The target was an ACB domain-containing protein from leotiomyceta, possibly just one domain of it: MVTQSEAFKKAAEESKQLTSKPSNEDLLEIYALYKIGTGEDVEKAPAPGGKAKLKAWQKAVDDGITVEQAQEKYVAKVEEMKTTYGFDANKQPEAVGQE

The starting binder was an antibody Fv: VH: QVQLQQSDAELVKPGASVKISCKASGYTFTLYRMHWVKQKPEQGLEWIGYIFPLNGETKYNEKFKGKATLTADKSSSTAYMQLNSLTSEDSAVYFCKMGHSYYWGQGTTLTVSS VL: DIVMTQSQKFMSTSLGNRVSVTCKASQNVNDRLAWFQQKPGQSPKTLIYSADIRSSGVPDRFTGSGSGTDFTLTINNVQSEDLAEYFCQQYYDDPRTFGGGTKLEIK

In silico complex, binder last:
């Protein structure tokens, strides 16, 4: 089982509370980092649709990003996205790059 | 440079067991399934199963349940396949294979002979 | 089990030509289809996954197409090093299964 840092878990919750819609590039990046950070198996990527998500995830794995690095990079990216897209801790969460 | 280095060829007697190793280097061992494949001369390829080294999850082709056991050692980046109760039908080349998209080991020839 | 059929066991071509290797699945496998190349005396090498995505380091002249049950590996501008056997594999449903192979000869 993969241990998730408290910072990573917090970032995962905060990524659902952005106040404007992130770019597709940013969504793909946090998707890939999240999947690696949770220790998910890239061969379980959904069959219908999602080729862009599969490519982003596979590329990050191929680039040698470790589980620990992915968690750290995810935290940093979500903090950047909070600044870029706005953040409201009271907003009702919506799915963002975690499916 | 990705490399999957398999253990040397084995010559064994019927009824014995063998453990074939696959040492990985050049990539993040834990993030890719390690698949095992059987190839008999002049015949096709058969999928045996996989292990996901990060969490130890395994899945087997039903044909090979009880015949093959897959394990992995994260600290040495090495996957293993043990084959039990060997018969002449188990004589083949066995490959380890990284994920669905990348590299294969060089193969380990197993000969089961009386 | 899903049966993968490569109806062409042998193919012969000349340098520079285009060839197409076909693979048919006995039931829908969506895009969960890979292509492998095995040169004489060597282990297999993955060319294509997800039906049309080239693995890293695979030349552009290899392309995959198709979905569902009918798949094609196309080799453009055939080179002498393409002398090999080509296998398809579905990974949609377990057990994962391979086609019987197509041997490509170069005149």
């Amino acid at each position: 089982m993969v241990t998730q840092s408290e910072a990573f878990k917090k970032a995962a919750e905060e990524s659902k509370q952005l106040t404007s819609k992130p770019s597709n590039e940013d969504l793909l990046e946090i998707y890939a980092l999240y999947k690696i950070g949770t220790g998910e198996d890239v061969e379980k990527a959904p069959a219908p649709g999602g080729k862009a998500k599969l490519k982003a995830w596979q590329k990050a794995v191929d680039d040698g990003i470790t589980v620990e690095q992915a968690q750290e990079k995810y935290v940093a990216k979500v903090e950047e996205m909070k600044t870029t897209y706005g953040f409201d801790a009271n907003k009702q969460p919506e799915a963002v790059g975690q499916e | 440079q990705v490399q999957l280095q398999q253990s040397d060829a084995e010559l064994v007697k019927p009824g014995a067991s063998v453990k074939i190793s696959c040492k990985a280097s050049g990539y993040t061992f834990t993030l890719y399934r390690m698949h095992w494949v059987k190839q008999k001369p002049e015949q096709g390829l058969e999928w045996i199963g996989y292990i996901f080294p990060l969490n130890g999850e395994t899945k087997y082709n039903e044909k090979f349940k009880g015949k093959a056991t897959l394990t992995a050692d994260k600290s040495s980046s090495t996957a293993y396949m043990q084959l039990n109760s060997l018969t002449s039908e188990d004589s083949a080349v066995y490959f380890c294979k990284m994920g669905h998209s990348y590299y294969w080991g060089q193969g380990t020839t197993l000969t089961v002979s009386s | 089990d899903i049966v993968m059929t490569q109806s062409q066991k042998f193919m012969s071509t000349s340098l520079g030509n285009r060839v197409s290797v076909t693979c048919k699945a006995s039931q829908n496998v969506n895009d969960r289809l890979a292509w492998f190349q095995q040169k004489p005396g060597q282990s297999p090498k993955t060319l294509i996954y997800s039906a049309d995505i080239r693995s890293s380091g695979v030349p552009d002249r290899f392309t995959g197409s198709g979905s569902g049950t009918d798949f094609t590996l196309t080799i453009n501008n055939v080179q002498s090093e393409d002398l090999a056997e080509y296998f398809c594999q579905q990974y949609y449903d377990d057990p994962r299964t391979f086609g019987g192979g197509t041997k490509l000869e170069i005149k």

The site combined helical residues, including Glu43, Lys44, Lys51, Leu54, Gln58, Val61 and Asp62, with loop residues such as Asp41 and Gly64 to Thr66. Antibody residues are marked VH or VL and numbered sequentially along each chain; unmarked residues are the target's. Every structure and effect here is a prediction, with no binding measurements behind it. Each mutant was compared with the parent, the best design up to that point.

## Mutant 1

VH Y32W/Y102N with VL R32K was predicted to weaken binding. In the parent, VH Tyr32 in CDR-H1 hydrogen-bonded to Asp62 and the Val61 backbone, while VL Arg32 bonded to the Ala45 and Pro46 backbone. The mutant could not be placed reliably, so its contacts are unknown.

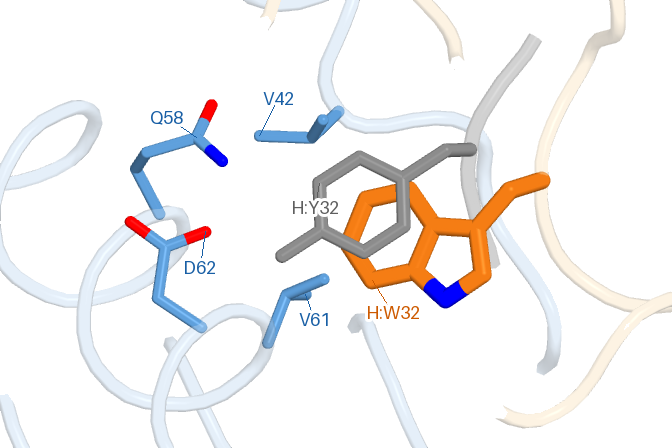
VH Y32W overlaid on the parent's pose near Gln58, Val61 and Asp62, with the old side chain gray, the new one orange and target residues blue. Throughout, dashed lines are the polar contacts of just the one model drawn; only those that persist from model to model count as bonds in the text.

## Mutant 2

With VH L54W and VL N30M, predicted affinity fell sharply. VH Leu54 in CDR-H2 had rested against Val2, Gly39 and Val67; VL Asn30 only grazed Ala47. Tryptophan may be too bulky there, but no dependable pose emerged to show it.

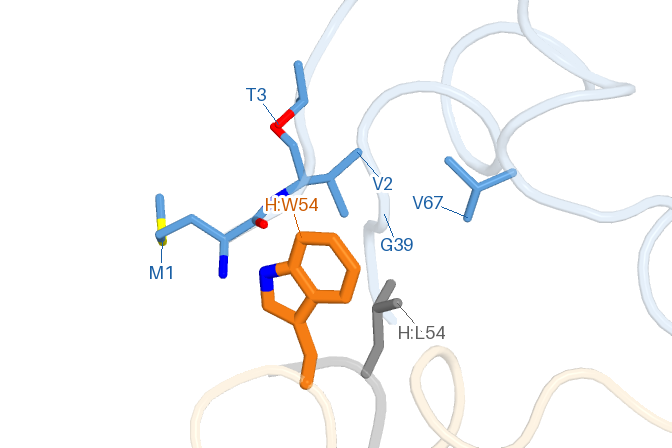
VH L54W overlaid on the parent's pose near Val2, Gly39 and Val67.

## Mutant 3

VH Y32Q/Y102Q was predicted to bind more tightly and became the parent. VH Gln32 kept the Val61 packing and hydrogen-bonded to Gln58 and Asp62, plausibly because its flexible amide both donates and accepts bonds. VH Thr28 gained a bond to the Ile65 backbone. VH position 102 made no lasting contact before or after.

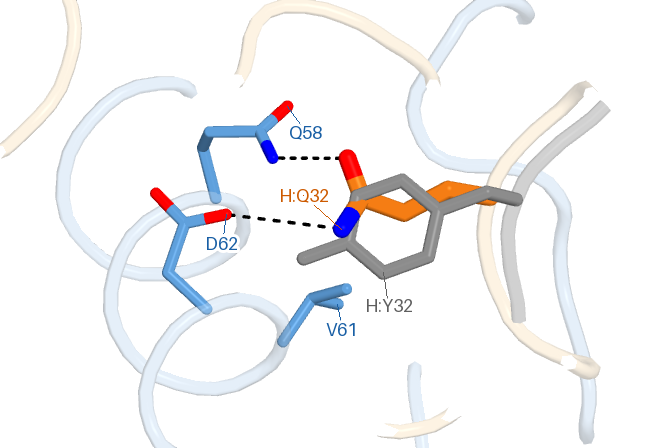
VH Y32Q beside Gln58, Val61 and Asp62.

## Mutant 4

VH T28I with VL D31N left predicted affinity about unchanged, and the parent stayed. VH Ile28 traded hydrogen bonds to the Gly64 and Ile65 backbone for added packing on Thr66. VL Asn31 gave up the salt bridge to Lys51, which was apparently dispensable or compensated.

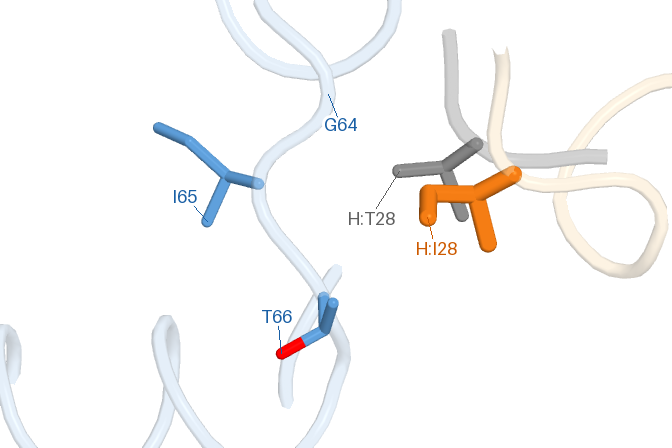
VH T28I beside Gly64, Ile65 and Thr66.

## Mutant 5

VH G99E with VL S56I was predicted to destabilize the complex severely. VH Glu99 in CDR-H3 put a negative charge against Glu43, which lost its hydrogen bond to VH His35 and its salt bridge to VL Arg96. That disruption probably outweighed the new packing of VL Ile56 on Lys59 and Asp62.

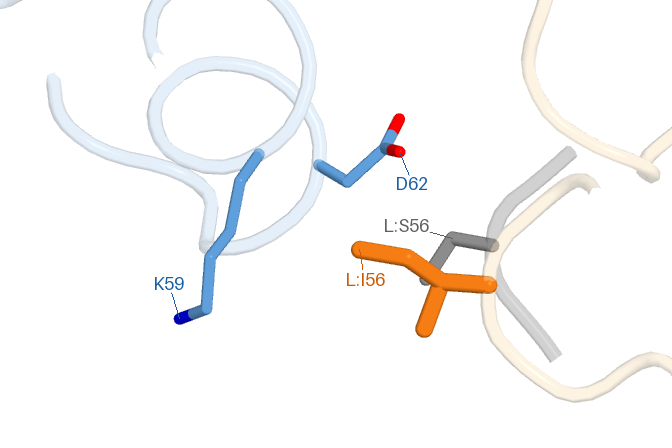
VL S56I beside Lys59 and Asp62.

## Mutant 6

VH T28H/H100N with VL Y49E made little difference to predicted binding and was set aside. VH His28 kept the Gly64 backbone bond but not the one to Ile65, and VH Asn100 touched Glu43 as histidine had. The framework substitution at VL Tyr49 removed packing on Leu54 and Gln58, perhaps offset by new VL Arg32 contacts.

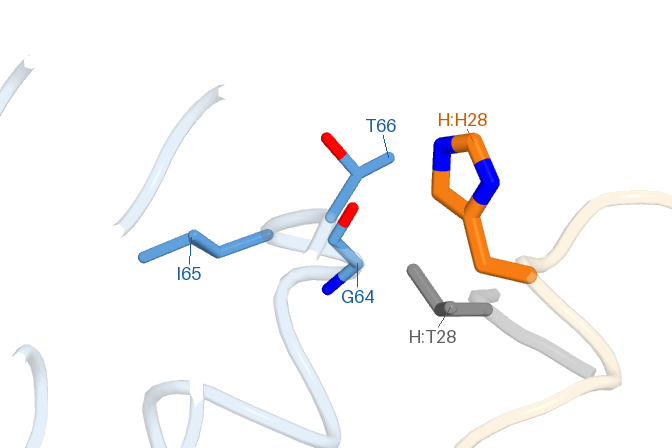
VH T28H beside Gly64, Ile65 and Thr66.

## Mutant 7

Predicted affinity rose with VH L54A/H100Y, and both substitutions were carried forward. VH His100 had packed only against Glu43, whereas the larger tyrosine ring also reached Val42, Leu54 and Gln58. VH Ser101 gained a hydrogen bond to Asp62. This wider coverage likely outweighed the Val2 and Gly39 packing that VH Ala54 surrendered.

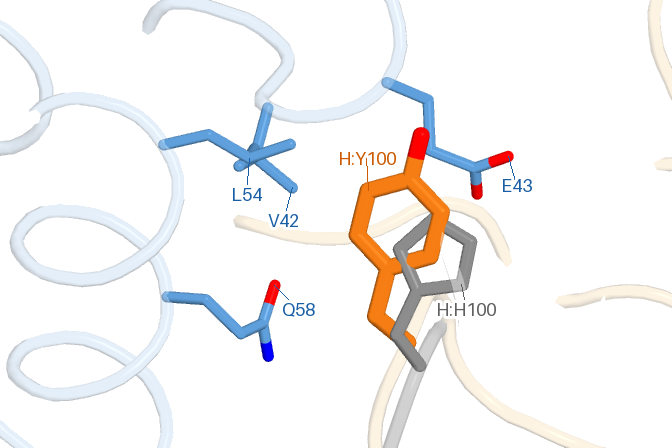
VH H100Y among Val42, Glu43, Leu54 and Gln58.

## Mutant 8

VH R33G/E57D was predicted to bind far more weakly. VH Arg33 in CDR-H1 had lain against Asp41 and Glu43, forming a salt bridge with Asp41, and glycine left that acidic pair without it. VH Asp57 preserved the salt bridge to Lys44, making the missing arginine the likelier cause.

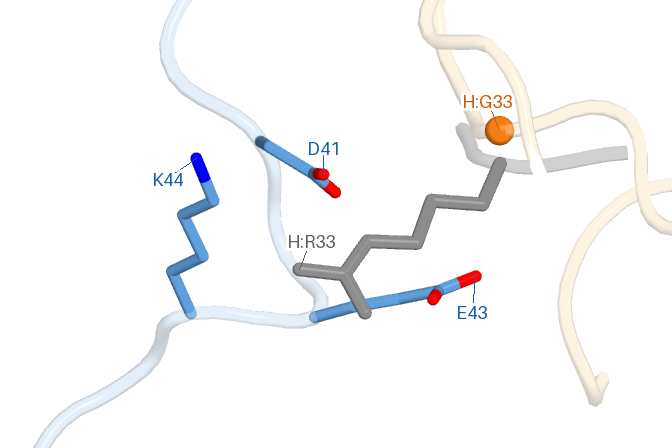
VH R33G beside Asp41, Glu43 and Lys44.

## Mutant 9

VH Q32H/N55Y was predicted to weaken binding greatly. VH His32 still packed against Val61 but lost the Gln58 hydrogen bond, and VH Tyr55 pressed on Met1, which asparagine had only brushed. Neighboring contacts with Ile36, Asp41 and Ile65 also disappeared, suggesting that CDR-H1 sat differently.

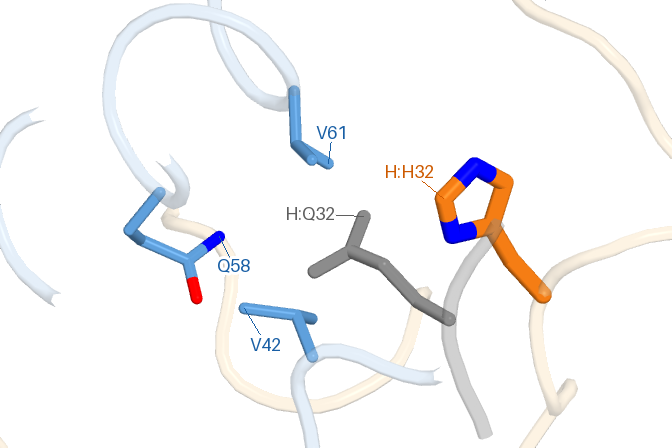
VH Q32H beside Val42, Gln58 and Val61.

## Mutant 10

VH Q102P with VL R32S/S55A was predicted to stabilize the complex, giving a new parent. The contacts do not explain why. None of the new residues touched the target consistently, and VL Ser32 gave up arginine's Ala45 backbone bond and Ala47 packing. Proline might stiffen CDR-H3, but that is conjecture.

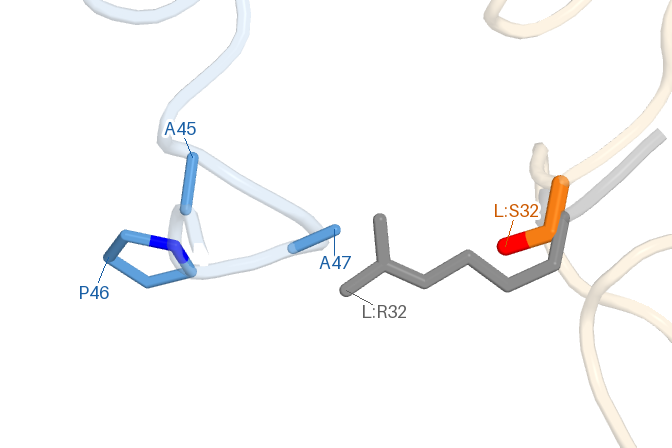
VL R32S beside Ala45, Pro46 and Ala47.

## Mutant 11

For VH T28A/R33Y with VL Y49N, predicted affinity dropped steeply. The substitutions removed the hydroxyl of VH Thr28, which bonded to Ile65; the charge of VH Arg33, now bridging both Asp41 and Glu43; and the VL Tyr49 ring over Leu54 and Gln58. The resulting pose was too uncertain to interpret.

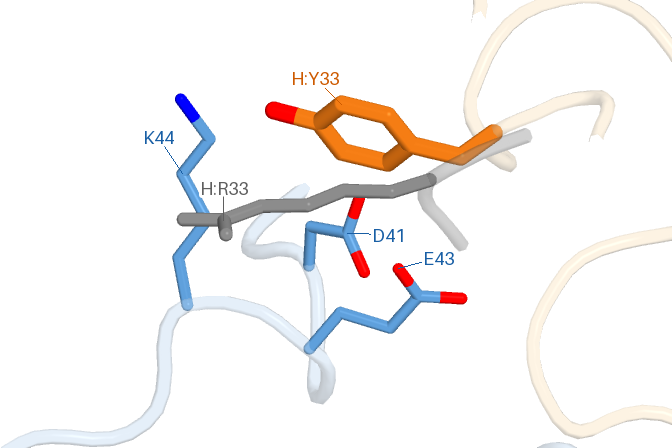
VH R33Y beside Asp41, Glu43 and Lys44.

## Mutant 12

VH H35S/G99K with VL D52V was predicted to bind much more weakly. VH Lys99 formed a salt bridge with Glu43, but VH Ser35 lost histidine's hydrogen bond to it, and VL Val52 lost the Lys51 salt bridge. The pose shifted, breaking the VH Ser101 bonds to Gln58 and Asp62. Both charges tried at VH position 99 accompanied large losses, so crowding may matter there.

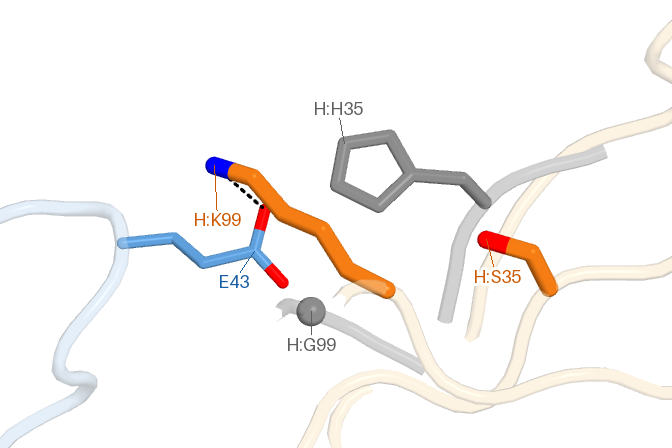
VH G99K/H35S around Glu43.

## Mutant 13

VH R33L/Y100F was predicted to destabilize the complex substantially. VH Leu33 still packed against Asp41 and Glu43 but could form neither salt bridge, suggesting that bulk cannot replace charge. VH Phe100 also lost Leu54 while picking up Val42, so the cost may have been shared.

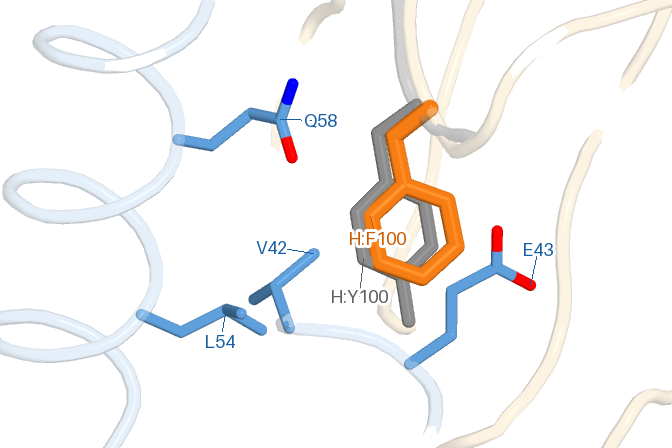
VH Y100F among Val42, Glu43, Leu54 and Gln58.

## Mutant 14

Predicted affinity fell with VH F52H/S101W and VL S56M. VH His52 and VL Met56 retained their contacts with Asp41 and Asp62, respectively. VH Trp101, however, replaced serine's hydrogen bonds to Gln58 and Asp62 with packing on Asp62 alone, probably a poor trade on this polar surface. The VH Arg33 salt bridge to Glu43 also broke.

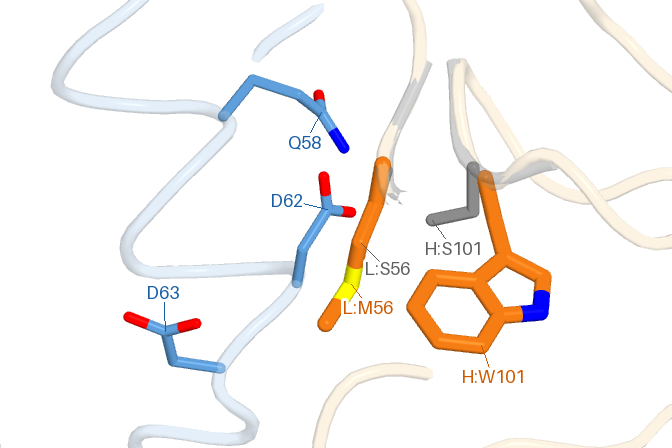
VH S101W and VL S56M near Gln58, Asp62 and Asp63.

## Mutant 15

VH R33T with VL D93S was predicted to weaken binding sharply. VH Thr33 hydrogen-bonded to Glu43 but lost both salt bridges and did not reach Asp41. VL position 93 had no stable contact in either form, making this the clearest hint that the arginine matters.

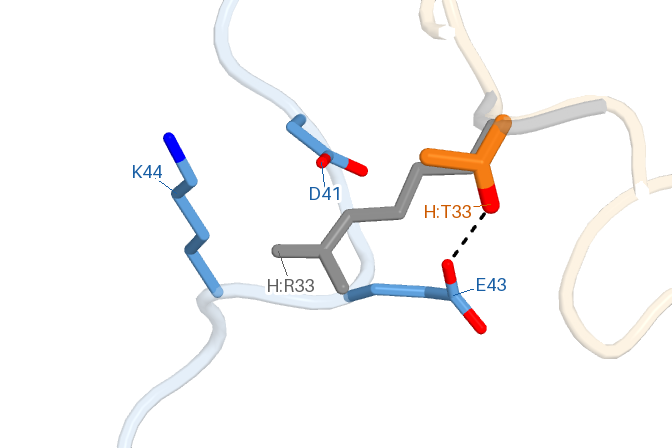
VH R33T beside Asp41, Glu43 and Lys44.

## Mutant 16

VH G26M/Y100W with VL D52G was predicted to bind more weakly. VH Trp100 kept only Gln58 of tyrosine's three partners, losing Glu43 and Leu54, so the larger ring seemed to fit less well. VL Gly52 lost the Lys51 salt bridge, and VH Met26 lacked even glycine's faint contact with Gly64.

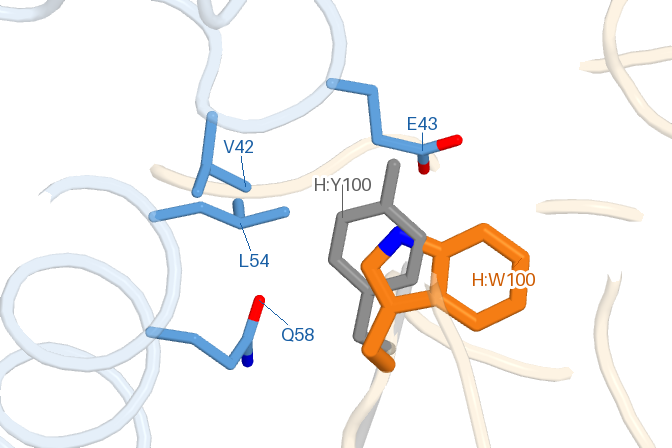
VH Y100W among Val42, Glu43, Leu54 and Gln58.

## What the target wants

The best design was mutant 10, carrying VH Y32Q/L54A/H100Y/Y102P and VL R32S/S55A. It had a confidently modelled interface and was predicted to bind far more tightly than the starting antibody.

Its sequence: VH: QVQLQQSDAELVKPGASVKISCKASGYTFTLQRMHWVKQKPEQGLEWIGYIFPANGETKYNEKFKGKATLTADKSSSTAYMQLNSLTSEDSAVYFCKMGYSPYWGQGTTLTVSS VL: DIVMTQSQKFMSTSLGNRVSVTCKASQNVNDSLAWFQQKPGQSPKTLIYSADIRASGVPDRFTGSGSGTDFTLTINNVQSEDLAEYFCQQYYDDPRTFGGGTKLEIK

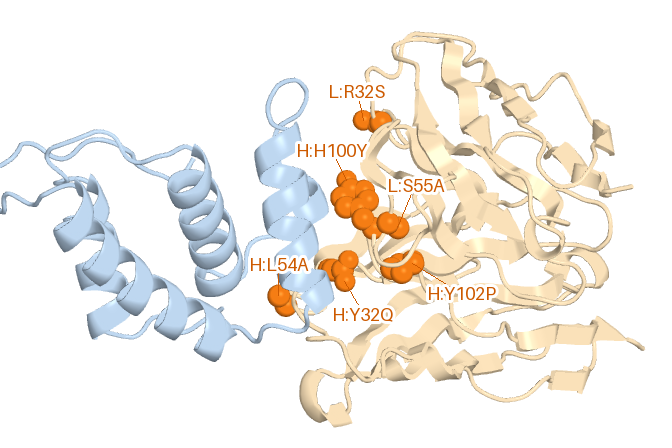
The final complex, with the target pale blue, the binder pale orange and side chains that differ from the start as orange spheres.

No substitution was tested alone, so these preferences are inferences. Above all, the predictions favor positive charge at Asp41 and Glu43: VH Arg33 bridging both, with VH His35 and VL Arg96 also holding Glu43. Along the helix from Leu54 to Asp62, they favor tyrosine at VH position 100 for packing, and modestly sized hydrogen-bonding side chains in VH Gln32 and VH Ser101. Acidic residues suit the target's lysines, with VH Glu57 at Lys44 and VL Asp52 at Lys51. VH Thr28 and VL Asp31 appeared more negotiable.

The predictions argue against an uncharged residue at VH position 33, a long charged side chain in place of VH Gly99, and tryptophan at VH positions 32, 54, 100 or 101.